# Design review: a minibinder against HupJ

The binder covers a broad surface of the probable rubredoxin HupJ, a bacterial protein. Aromatic and aliphatic side chains from the target's strands lie beside the face of a helix, with loops and charged residues around the rim.

Target sequence: MSGPTRAGFEGSYLGANDRISDLAIMECKICWTPYDPASGDEFRQVLPGTPFTALPEDWHCPNCDAPKAQFIVQSDPGAPALLEQNRVDAQVSALVADFREIWHSKMRDVPLVNKALSIEAVGFRSHEGRGLGVLVSPWFMNLIQLPAAGEDWSGLIPGVKEDLEFPSGLYEFIHNRREMVGGYKACSLYPTMGDFQTQMQAVDLARAVMIELFKAENRAETDRAAEIRASRTAELAALEAAEAEKAETAARAEAMAQPTRRRLISAGLAGEDEGAAE

Starting binder sequence: MKKKLTDEELDEIIKYRNSDSNRWKLIVKILRERFGMTPKEVRDIFENYFEEESEMQRYLFDILNGDDEEFF

Computed backbone of the complex, before any changes:
């Protein structure tokens, strides 16, 4: 993005993808002498670990004295990670553009939106081959997972729930699909966006999520919470069953109260008779 | 008028409403430790959440599907 001038692209150090990684090994196109960041350039007093892009503009080939502009990419060990991040960034750009359109066309007048906020992607990176990050908006903050290279999520059924595991535990994601972005998975992170007074507050929370999500020490609380929820679910199911039994018992008692008549058709009119007295 | 909840009652509501997801525990931790919120401030956020989440989820579902008359 903040790379050198355009002249560098035509056989110089900027390569076909508009930038090179800090690990790129460059080669003088005059004499084939490499510049390897791992080695630096002892003759020009460049320390090991210095990226080619960090070399001064007046740096010269140590063998033939050719200018920096005469170097081209020999190999770039960091290129796979850079290309992967670019792929994720493109998916994220489409997602942000789609939600900005929704914001402008559909959500501006919804009472629960926070107009102090804007659509912003936070902390998106590749995690296990899939894009992962937080999307902040005036009406939601969602952890988003995006498909890996070559994955086809066009078949996702919106509303389907899936537990995704991270070092901090299990997180319930909901499958979604949108025409402009394709399929993705979302986990709602914050209950009401109205609590944020500034975009920075929302972004700070999103950044913290992308750190804490990967901390294994948070996992022990997660496991215990799942056990508590399972016990509570069983308790609620038992209460529901008892309520259904109570209703069945009441229905049987009502039927027994008038055994020679099935429930009178006019029984539904009893409340009507009493209301008319007003 | 709003019911006043004890710390224990609020913790039970949060635990029971999120069957298998750790998102609320993670958010509560961040709010308490990084944003310095008191337990009462965090509970106030979640007291409103259960009413607003249902409404917002319906809007979000409609918007994310992008379909005027079909959700697929």
């Amino acid at each position: 993005m903040s790379g050198p001038t355009r002249a560098g692209f035509e056989g110089s150090y900027l390569g076909a993808n508009d930038r090179i990684s800090d690990l790129a090994i460059m080669e003088c196109k005059i004499c084939w002498t490499p510049y390897d960041p791992a080695s630096g350039d002892e003759f020009r007093q460049v320390l090991p670990g210095t990226p080619f892009t960090a070399l001064p503009e007046d740096w010269h080939c140590p063998n033939c004295d050719a200018p920096k502009a005469q170097f081209i990419v020999q190999s770039d060990p960091g290129a796979p990670a850079l290309l992967e991040q670019n792929r994720v960034d493109a998916q994220v750009s489409a997602l942000v553009a789609d939600f900005r359109e929704i914001w402008h066309s559909k959500m501006r007048d919804v009472p629960l939106v926070n107009k102090a906020l804007s659509i912003e992607a936070v902390g998106f990176r590749s995690h296990e081959g899939r894009g992962l990050g937080v999307l902040v908006s005036p009406w939601f903050m969602n952890l988003i997972q995006l498909p890996a290279a070559g994955e086809d999520w066009s078949g996702l059924i919106p509303g389907v729930k899936e537990d995704l595991e991270f070092p901090s535990g299990l997180y319930e994601f909901i499958h979604n699909r949108r025409e402009m972005v394709g399929g993705y998975k979302a986990c709602s992170l914050y209950p009401t966006m109205g609590d944020f007074q500034t975009q920075m507050q929302a972004v700070d929370l999103a950044r913290a999520v992308m750190i804490e999500l990967f901390k294994a020490e948070n996992r022990a609380e997660t496991d215990r919470a799942a056990e508590i929820r399972a016990s509570r679910t069983a308790e609620l199911a038992a209460l529901e069953a008892a309520e259904a039994e109570k209703a069945e018992t009441a229905a049987r008692a009502e039927a027994m109260a008038q055994p020679t008549r099935r429930r009178l058709i006019s029984a539904g009119l009893a409340g009507e008779d009493e209301g008319a007295a007003e | 008028m709003k019911k006043k909840l004890t710390d224990e009652e609020l913790d039970e509501i949060i635990k029971y409403r999120n069957s298998d997801s750790n998102r609320w525990k993670l958010i509560v931790k961040i709010l308490r430790e990084r944003f310095g919120m008191t337990p009462k401030e965090v509970r106030d956020i979640f007291e409103n959440y259960f009413e607003e989440e249902s409404e917002m989820q319906r809007y979000l579902f409609d918007i994310l599907n992008g379909d005027d008359e079909e959700f697929f």

The 72-residue binder lays its second helix across target Tyr171, Leu189, Tyr190 and the helix around Val209. Its third helix reaches the target loops bearing Leu112 and Pro191. All mutations are in the binder, and residues numbered above 72 belong to the target. Structures and outcomes alike come from computation, not experiment.

## Tyrosine in place of Ile27, Leu64 and Asn65

In silico, the triple tyrosine variant's affinity falls far below that of the starting design. Ile27 originally rests on target Leu189 and Tyr190, Leu64 makes a backbone hydrogen bond to Arg178, and Asn65 only grazes the target. The variant cannot be placed reliably, so crowding at position 27 is only a possible cause.

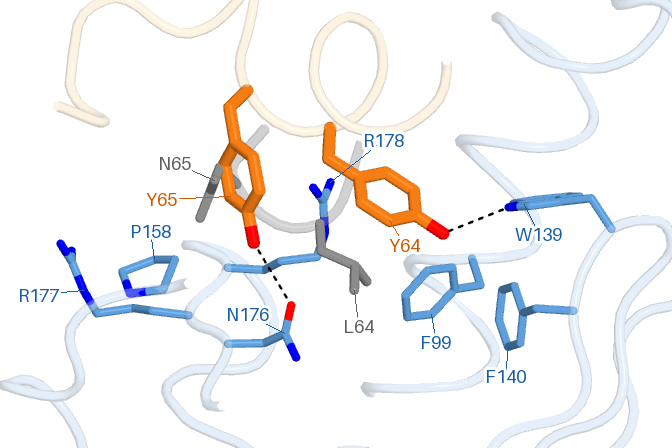
Tyrosine in place of Leu64 and Asn65 near target Arg177 and Arg178, with old side chains gray, new ones orange and target residues blue. These views use one predicted model apiece and draw its polar contacts as dashes; the text follows the consensus of the predictions, so the two can differ.

## Tyrosine in place of Lys25, asparagine in place of Glu52, aspartate in place of Tyr59

The Tyr25, Asn52 and Asp59 variant is predicted to lose much of its affinity. In the starting design, Lys25 hardly meets the target, Glu52 hydrogen-bonds to Thr192 and Tyr59 covers Val110. A carboxylate would suit that valine poorly, but no dependable pose supports this explanation.

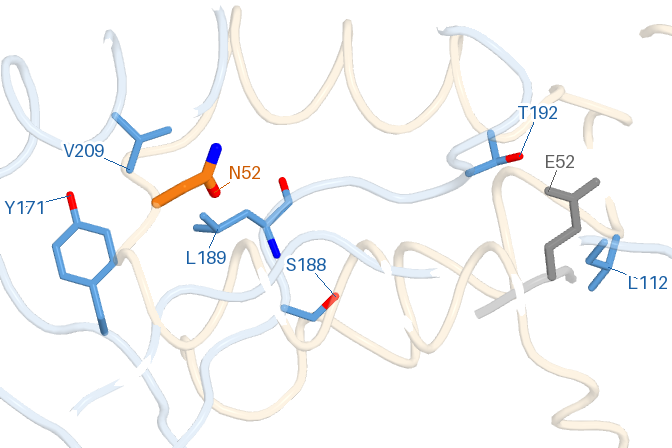
Asparagine in place of Glu52, overlaid on the earlier pose near target Leu112 and Thr192.

## Proline in place of Arg23, arginine in place of Leu26, leucine in place of Phe72

Incorporating Pro23, Arg26 and Leu72 is expected to reduce affinity sharply. Arg23 and Leu26 both lie against target Tyr171, with Arg23 also bonding to the Ser188 backbone and Leu26 reaching Leu213. Phe72 has no lasting contact. The new pose is uncertain, though proline could distort the helix and Arg26 could bury a charge.

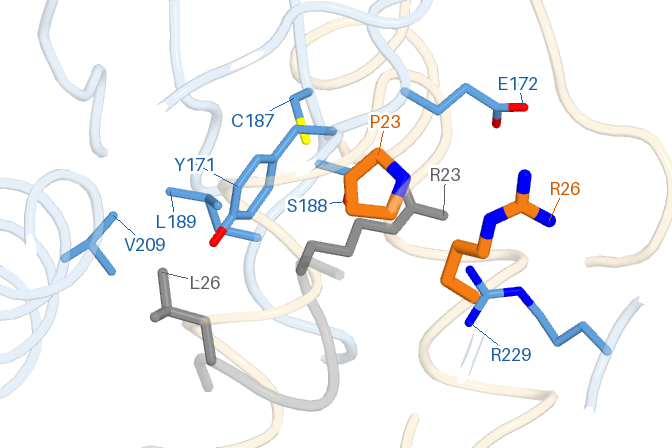
Proline in place of Arg23 and arginine in place of Leu26, overlaid on the earlier pose near target Tyr171 and Ser188.

## Tyrosine in place of Leu64, isoleucine in place of Glu69, serine in place of Glu70

Together, Tyr64, Ile69 and Ser70 are favorable for predicted binding, and this becomes the best design so far. Neither glutamate holds the target steadily, whereas Ile69 meets Pro158, and the backbones of Ile69 and Ser70 bond to Asn176 and Arg178 respectively. Position 64 trades its Arg178 bond for packing against Lys106 and a bond to that residue's backbone.

The binder shifts, bringing Leu60 onto target Met107 and Phe72 onto Trp139. The tail seems to have joined the interface, though no single mutation can take the credit.

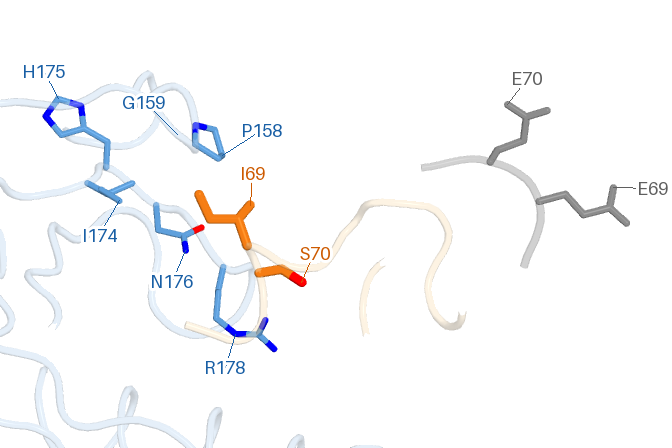
Isoleucine in place of Glu69 and serine in place of Glu70 near target Pro158, Asn176 and Arg178, with the old binder superimposed.

## Glutamine in place of Asn22

The Gln22 variant's computed affinity is on par with the best design so far. Where Asn22 only brushes the target, the longer amide lies on Tyr171 and bonds to the backbones of Ser168 and Asn218. Binder Ser21 loses its bond to Glu172, perhaps cancelling the gain. Asn22 stays.

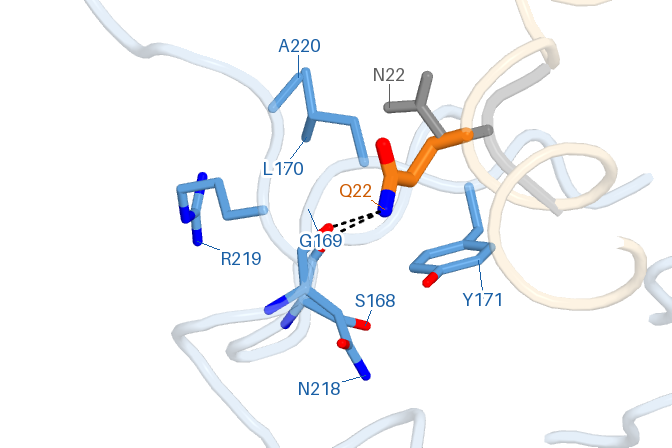
Glutamine in place of Asn22 near target Ser168, Tyr171 and Asn218.

## Tyrosine in place of Met56

The Tyr56 variant loses predicted affinity. Methionine nestles against target Val110 and Leu112, while tyrosine finds no stable partner, and the tail's backbone bonds to Asn176 and Arg178 disappear. The rigid ring probably fits this spot less well than an aliphatic chain.

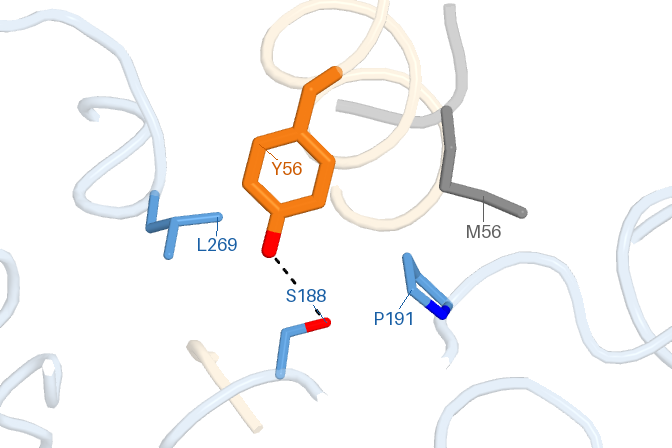
Tyrosine in place of Met56, with target Ser188 and Pro191 and the old binder superimposed.

## Glutamine in place of Asn22, arginine in place of Lys29, leucine in place of Phe71

Incorporating Gln22, Arg29 and Leu71 is not expected to alter affinity appreciably, and the set is not kept. In a shifted pose, Gln22 bonds to the target's Ser168 backbone, and Arg29 preserves lysine's bond to Asn218. Leu71 gives up phenylalanine's packing against Ile102, Lys106 and Met107 but retains the backbone bond to Trp139. Gains and losses may balance.

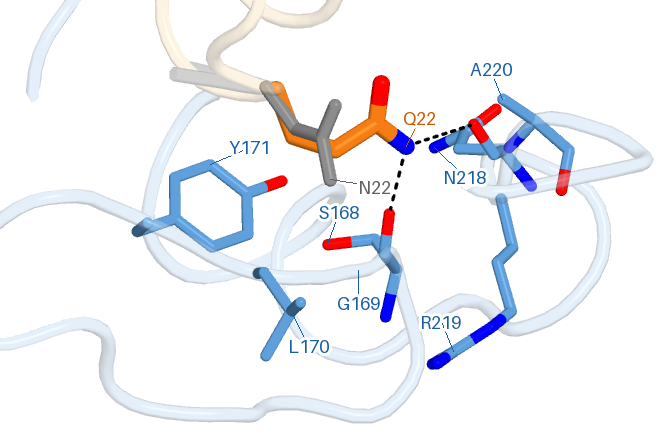
Glutamine in place of Asn22 near target Ser168 to Tyr171, with the old binder superimposed.

## Valine in place of Lys29

Val29 is neutral for modelled binding, so Lys29 stays. The short side chain loses the hydrogen bond to target Asn218. That bond appears dispensable, although extra packing by binder Met56 may mask a cost.

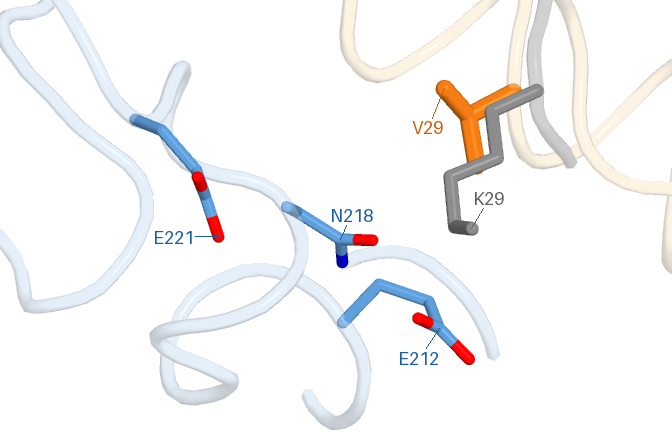
Valine in place of Lys29 near target Glu212 and Asn218.

## Aspartate in place of Met56

In silico, the Asp56 variant's affinity declines relative to the best design so far. Aspartate still touches target Leu112 but leaves Val110. The binder moves, separating Leu60 from Met107 and breaking Tyr64's bond to Lys106. A short, charged group is presumably a poor partner for this nonpolar loop.

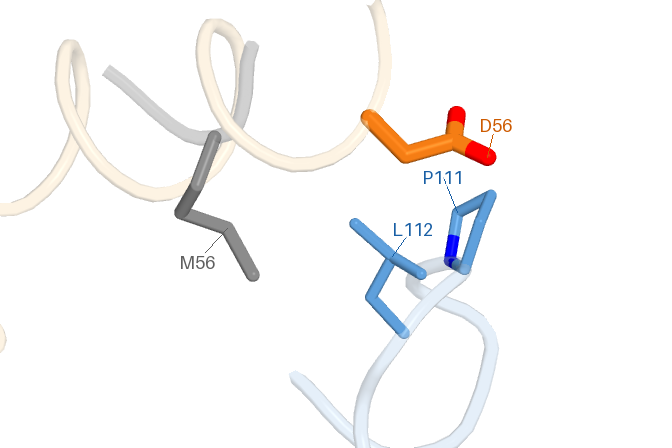
Aspartate in place of Met56 beside target Pro111 and Leu112, with the old binder superimposed.

## Leucine in place of Tyr49

The Leu49 variant gains predicted affinity and is carried forward. Tyrosine contacts only target Pro191, whereas leucine fits against Tyr190, Pro191 and Thr192. Nearby, binder Glu52 reaches Leu112 and Glu53 reaches Pro191, although Leu31 loses its packing with Tyr190. The smaller side chain seems to let the third helix sit more snugly.

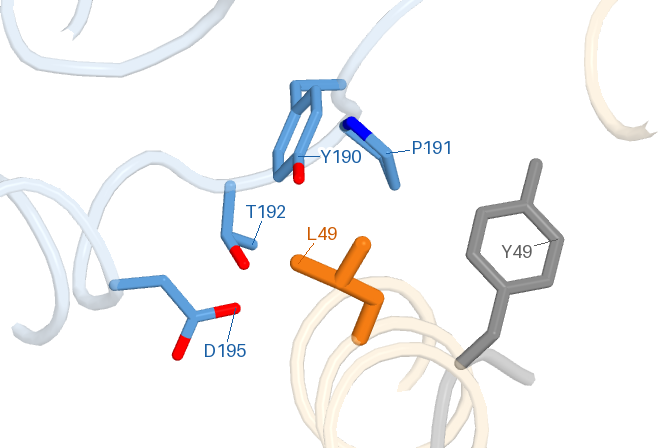
Leucine in place of Tyr49 beside target Tyr190, Pro191 and Thr192.

## Threonine in place of Asn18, glycine in place of Glu53, phenylalanine in place of Leu60

Incorporating Thr18, Gly53 and Phe60 is predicted to reduce affinity. Position 18 stays clear of the target. Phe60 adds Val113 and Trp139 to leucine's contacts, but Gly53 abandons Pro191, and Leu49 loses Tyr190 and Thr192. Glycine may loosen the helix, or the larger ring may displace it.

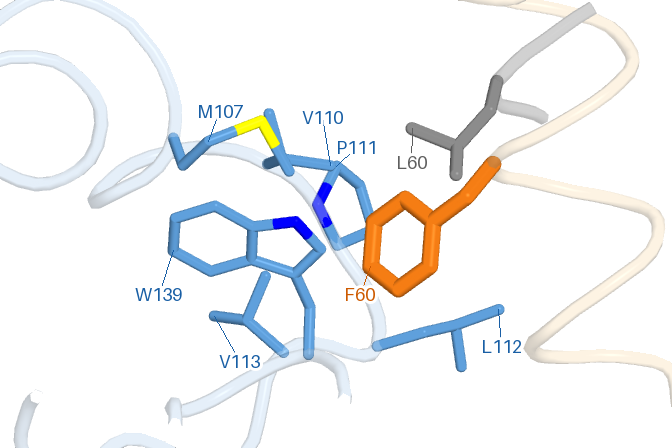
Phenylalanine in place of Leu60 near target Met107, Val110 and Trp139, with the old binder superimposed.

## Asparagine in place of Asp11

Asn11 is computed to be neutral for binding and is not adopted. Neither side chain engages the target steadily from this first-helix position, which probably explains why removing the charge matters little.

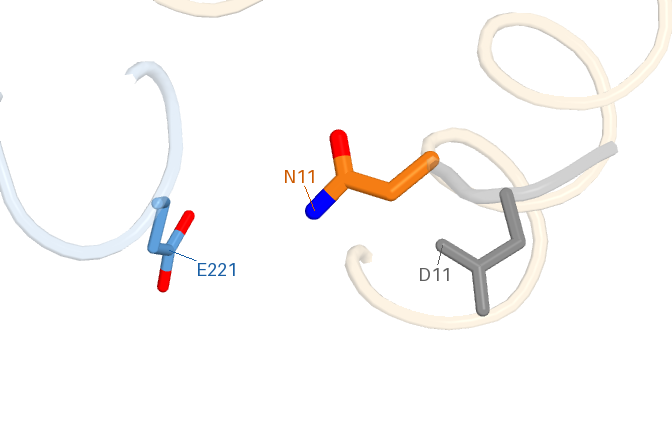
Asparagine in place of Asp11, with target Glu221 and the old binder superimposed.

## Glutamine in place of Asn22, arginine in place of Lys25, leucine in place of Phe71

The modelled affinity of the Gln22, Arg25 and Leu71 variant roughly matches that of the best design so far, which stands. Position 22 exchanges a bond to the target backbone at Leu170 for bonds at Ser168 and Asn218. Arg25, like lysine, only skims the surface. Leu71 again sheds the ring's packing while keeping its backbone bond to Trp139.

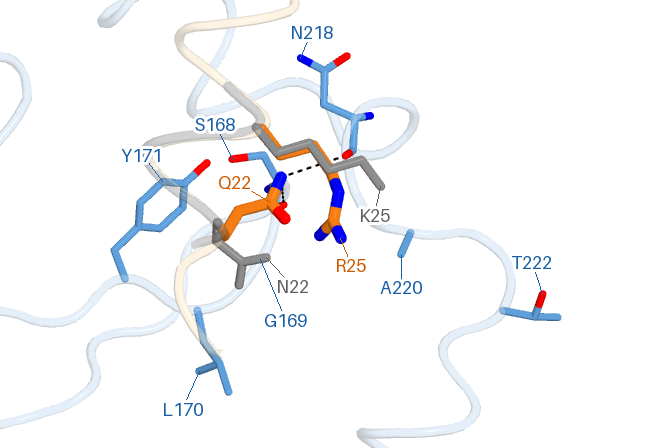
Glutamine in place of Asn22 and arginine in place of Lys25 near target Ser168, Tyr171 and Asn218.

## Arginine in place of Asn48, leucine in place of Met56 and Phe71

The Arg48, Leu56 and Leu71 variant is predicted to gain affinity, and all three mutations are kept. Asn48 scarcely reaches target Asp195, but arginine forms a salt bridge with it. As the pose shifts, Leu56 only grazes Leu112, against which methionine rests, and Leu71 keeps just its backbone bond to Trp139. The salt bridge is a plausible source of the gain, but no variant isolates it.

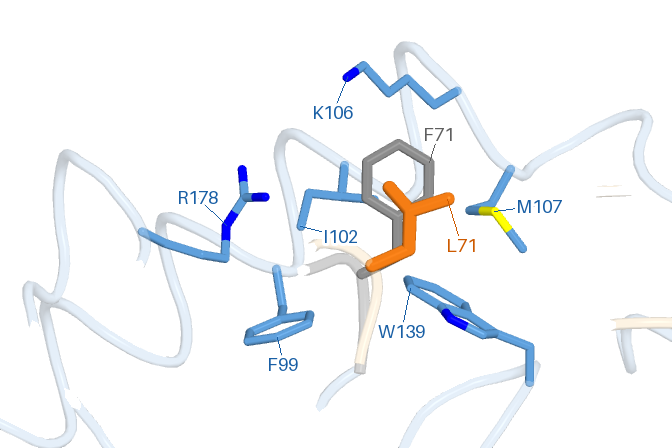
Leucine in place of Phe71 near target Ile102, Met107 and Trp139.

## Aspartate in place of Glu12, arginine in place of Leu31, tyrosine in place of Glu52

Incorporating Asp12, Arg31 and Tyr52 is expected to reduce affinity greatly. The shorter Asp12 loses a salt bridge to target Arg232, and Tyr52 keeps glutamate's packing but not its hydrogen bond to Thr192. Arg31 bonds to Tyr190, which leucine only brushes, yet the binder shifts and Ile27 leaves Leu189. Any of these changes could contribute.

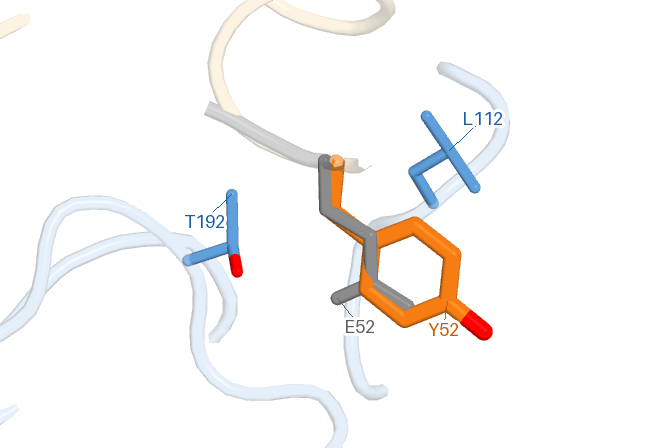
Tyrosine in place of Glu52 beside target Leu112 and Thr192.

## Glutamine in place of Arg23

Gln23 is neutral for predicted binding, and Arg23 stays. Glutamine still lies against target Tyr171 and Cys187 but lacks the bond to the Ser188 backbone. Neither that bond nor the positive charge seems essential.

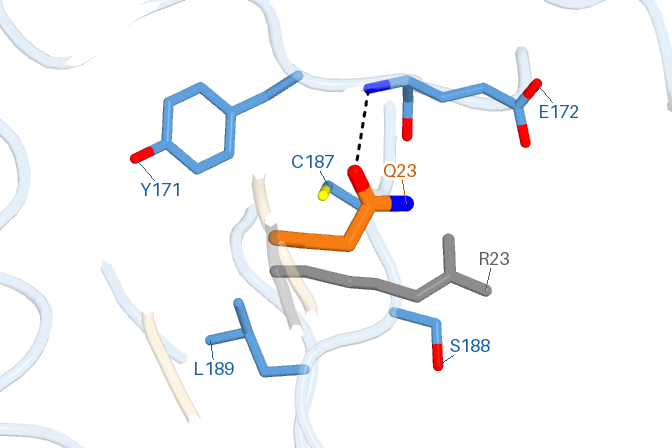
Glutamine in place of Arg23 near target Tyr171, Cys187 and Ser188.

## Glutamate in place of Asp20, isoleucine in place of Leu31, methionine in place of Leu71

In silico, affinity declines for the Glu20, Ile31 and Met71 variant. Position 20 remains off the target and position 31 remains marginal, while Met71 adds packing against Lys106 and Met107. The pose shifts and binder Leu49 loses Thr192, but the contacts do not clearly explain the decline.

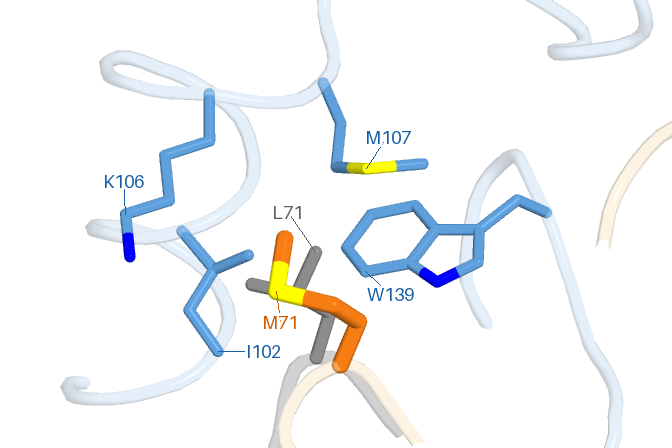
Methionine in place of Leu71 near target Lys106, Met107 and Trp139, with the old binder superimposed.

## The resulting design

The best design overall carries Arg48, Leu49, Leu56, Tyr64, Ile69, Ser70 and Leu71. Its predicted binding is far better than that of the starting design, and its interface is modelled with confidence.

Final binder sequence: MKKKLTDEELDEIIKYRNSDSNRWKLIVKILRERFGMTPKEVRDIFERLFEEESELQRYLFDIYNGDDISLF

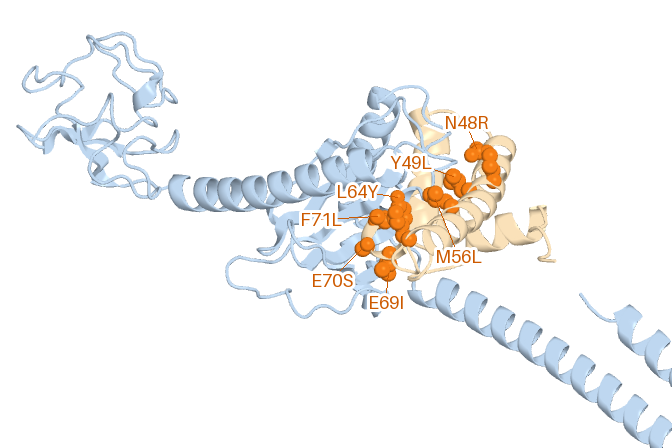
The final complex, with the target pale blue, the binder pale orange and side chains that differ from the start as orange spheres.

## What HupJ wants from a binder

The predictions favor a nonpolar face on the second helix, with Leu26, Ile27, Ile30 and Phe35 covering target Tyr171, Leu189, Tyr190 and the helix around Val209. These roles are inferred from contacts, as none was mutated alone. Positions 22 and 23 tolerate glutamine, and position 29 tolerates valine.

On the third helix, the clearest preferences are leucine over tyrosine at position 49, against target Tyr190 to Thr192, and an aliphatic chain at 56, where tyrosine and aspartate each weaken predicted binding. Tyr64, Ile69 and Ser70 are favored as a group, with the tail's backbone bonding to target Asn176, Arg178 and Trp139. Around the rim, the favored design pairs binder Glu12 with Arg232, Arg34 with Glu212, Arg48 with Asp195 and Glu52 with Thr192.

On weaker evidence, drawn only from combined mutations, the predictions argue against proline at binder position 23, arginine at 26 or 31, tyrosine at 27, glycine at 53, aspartate at 59 and replacing Glu52.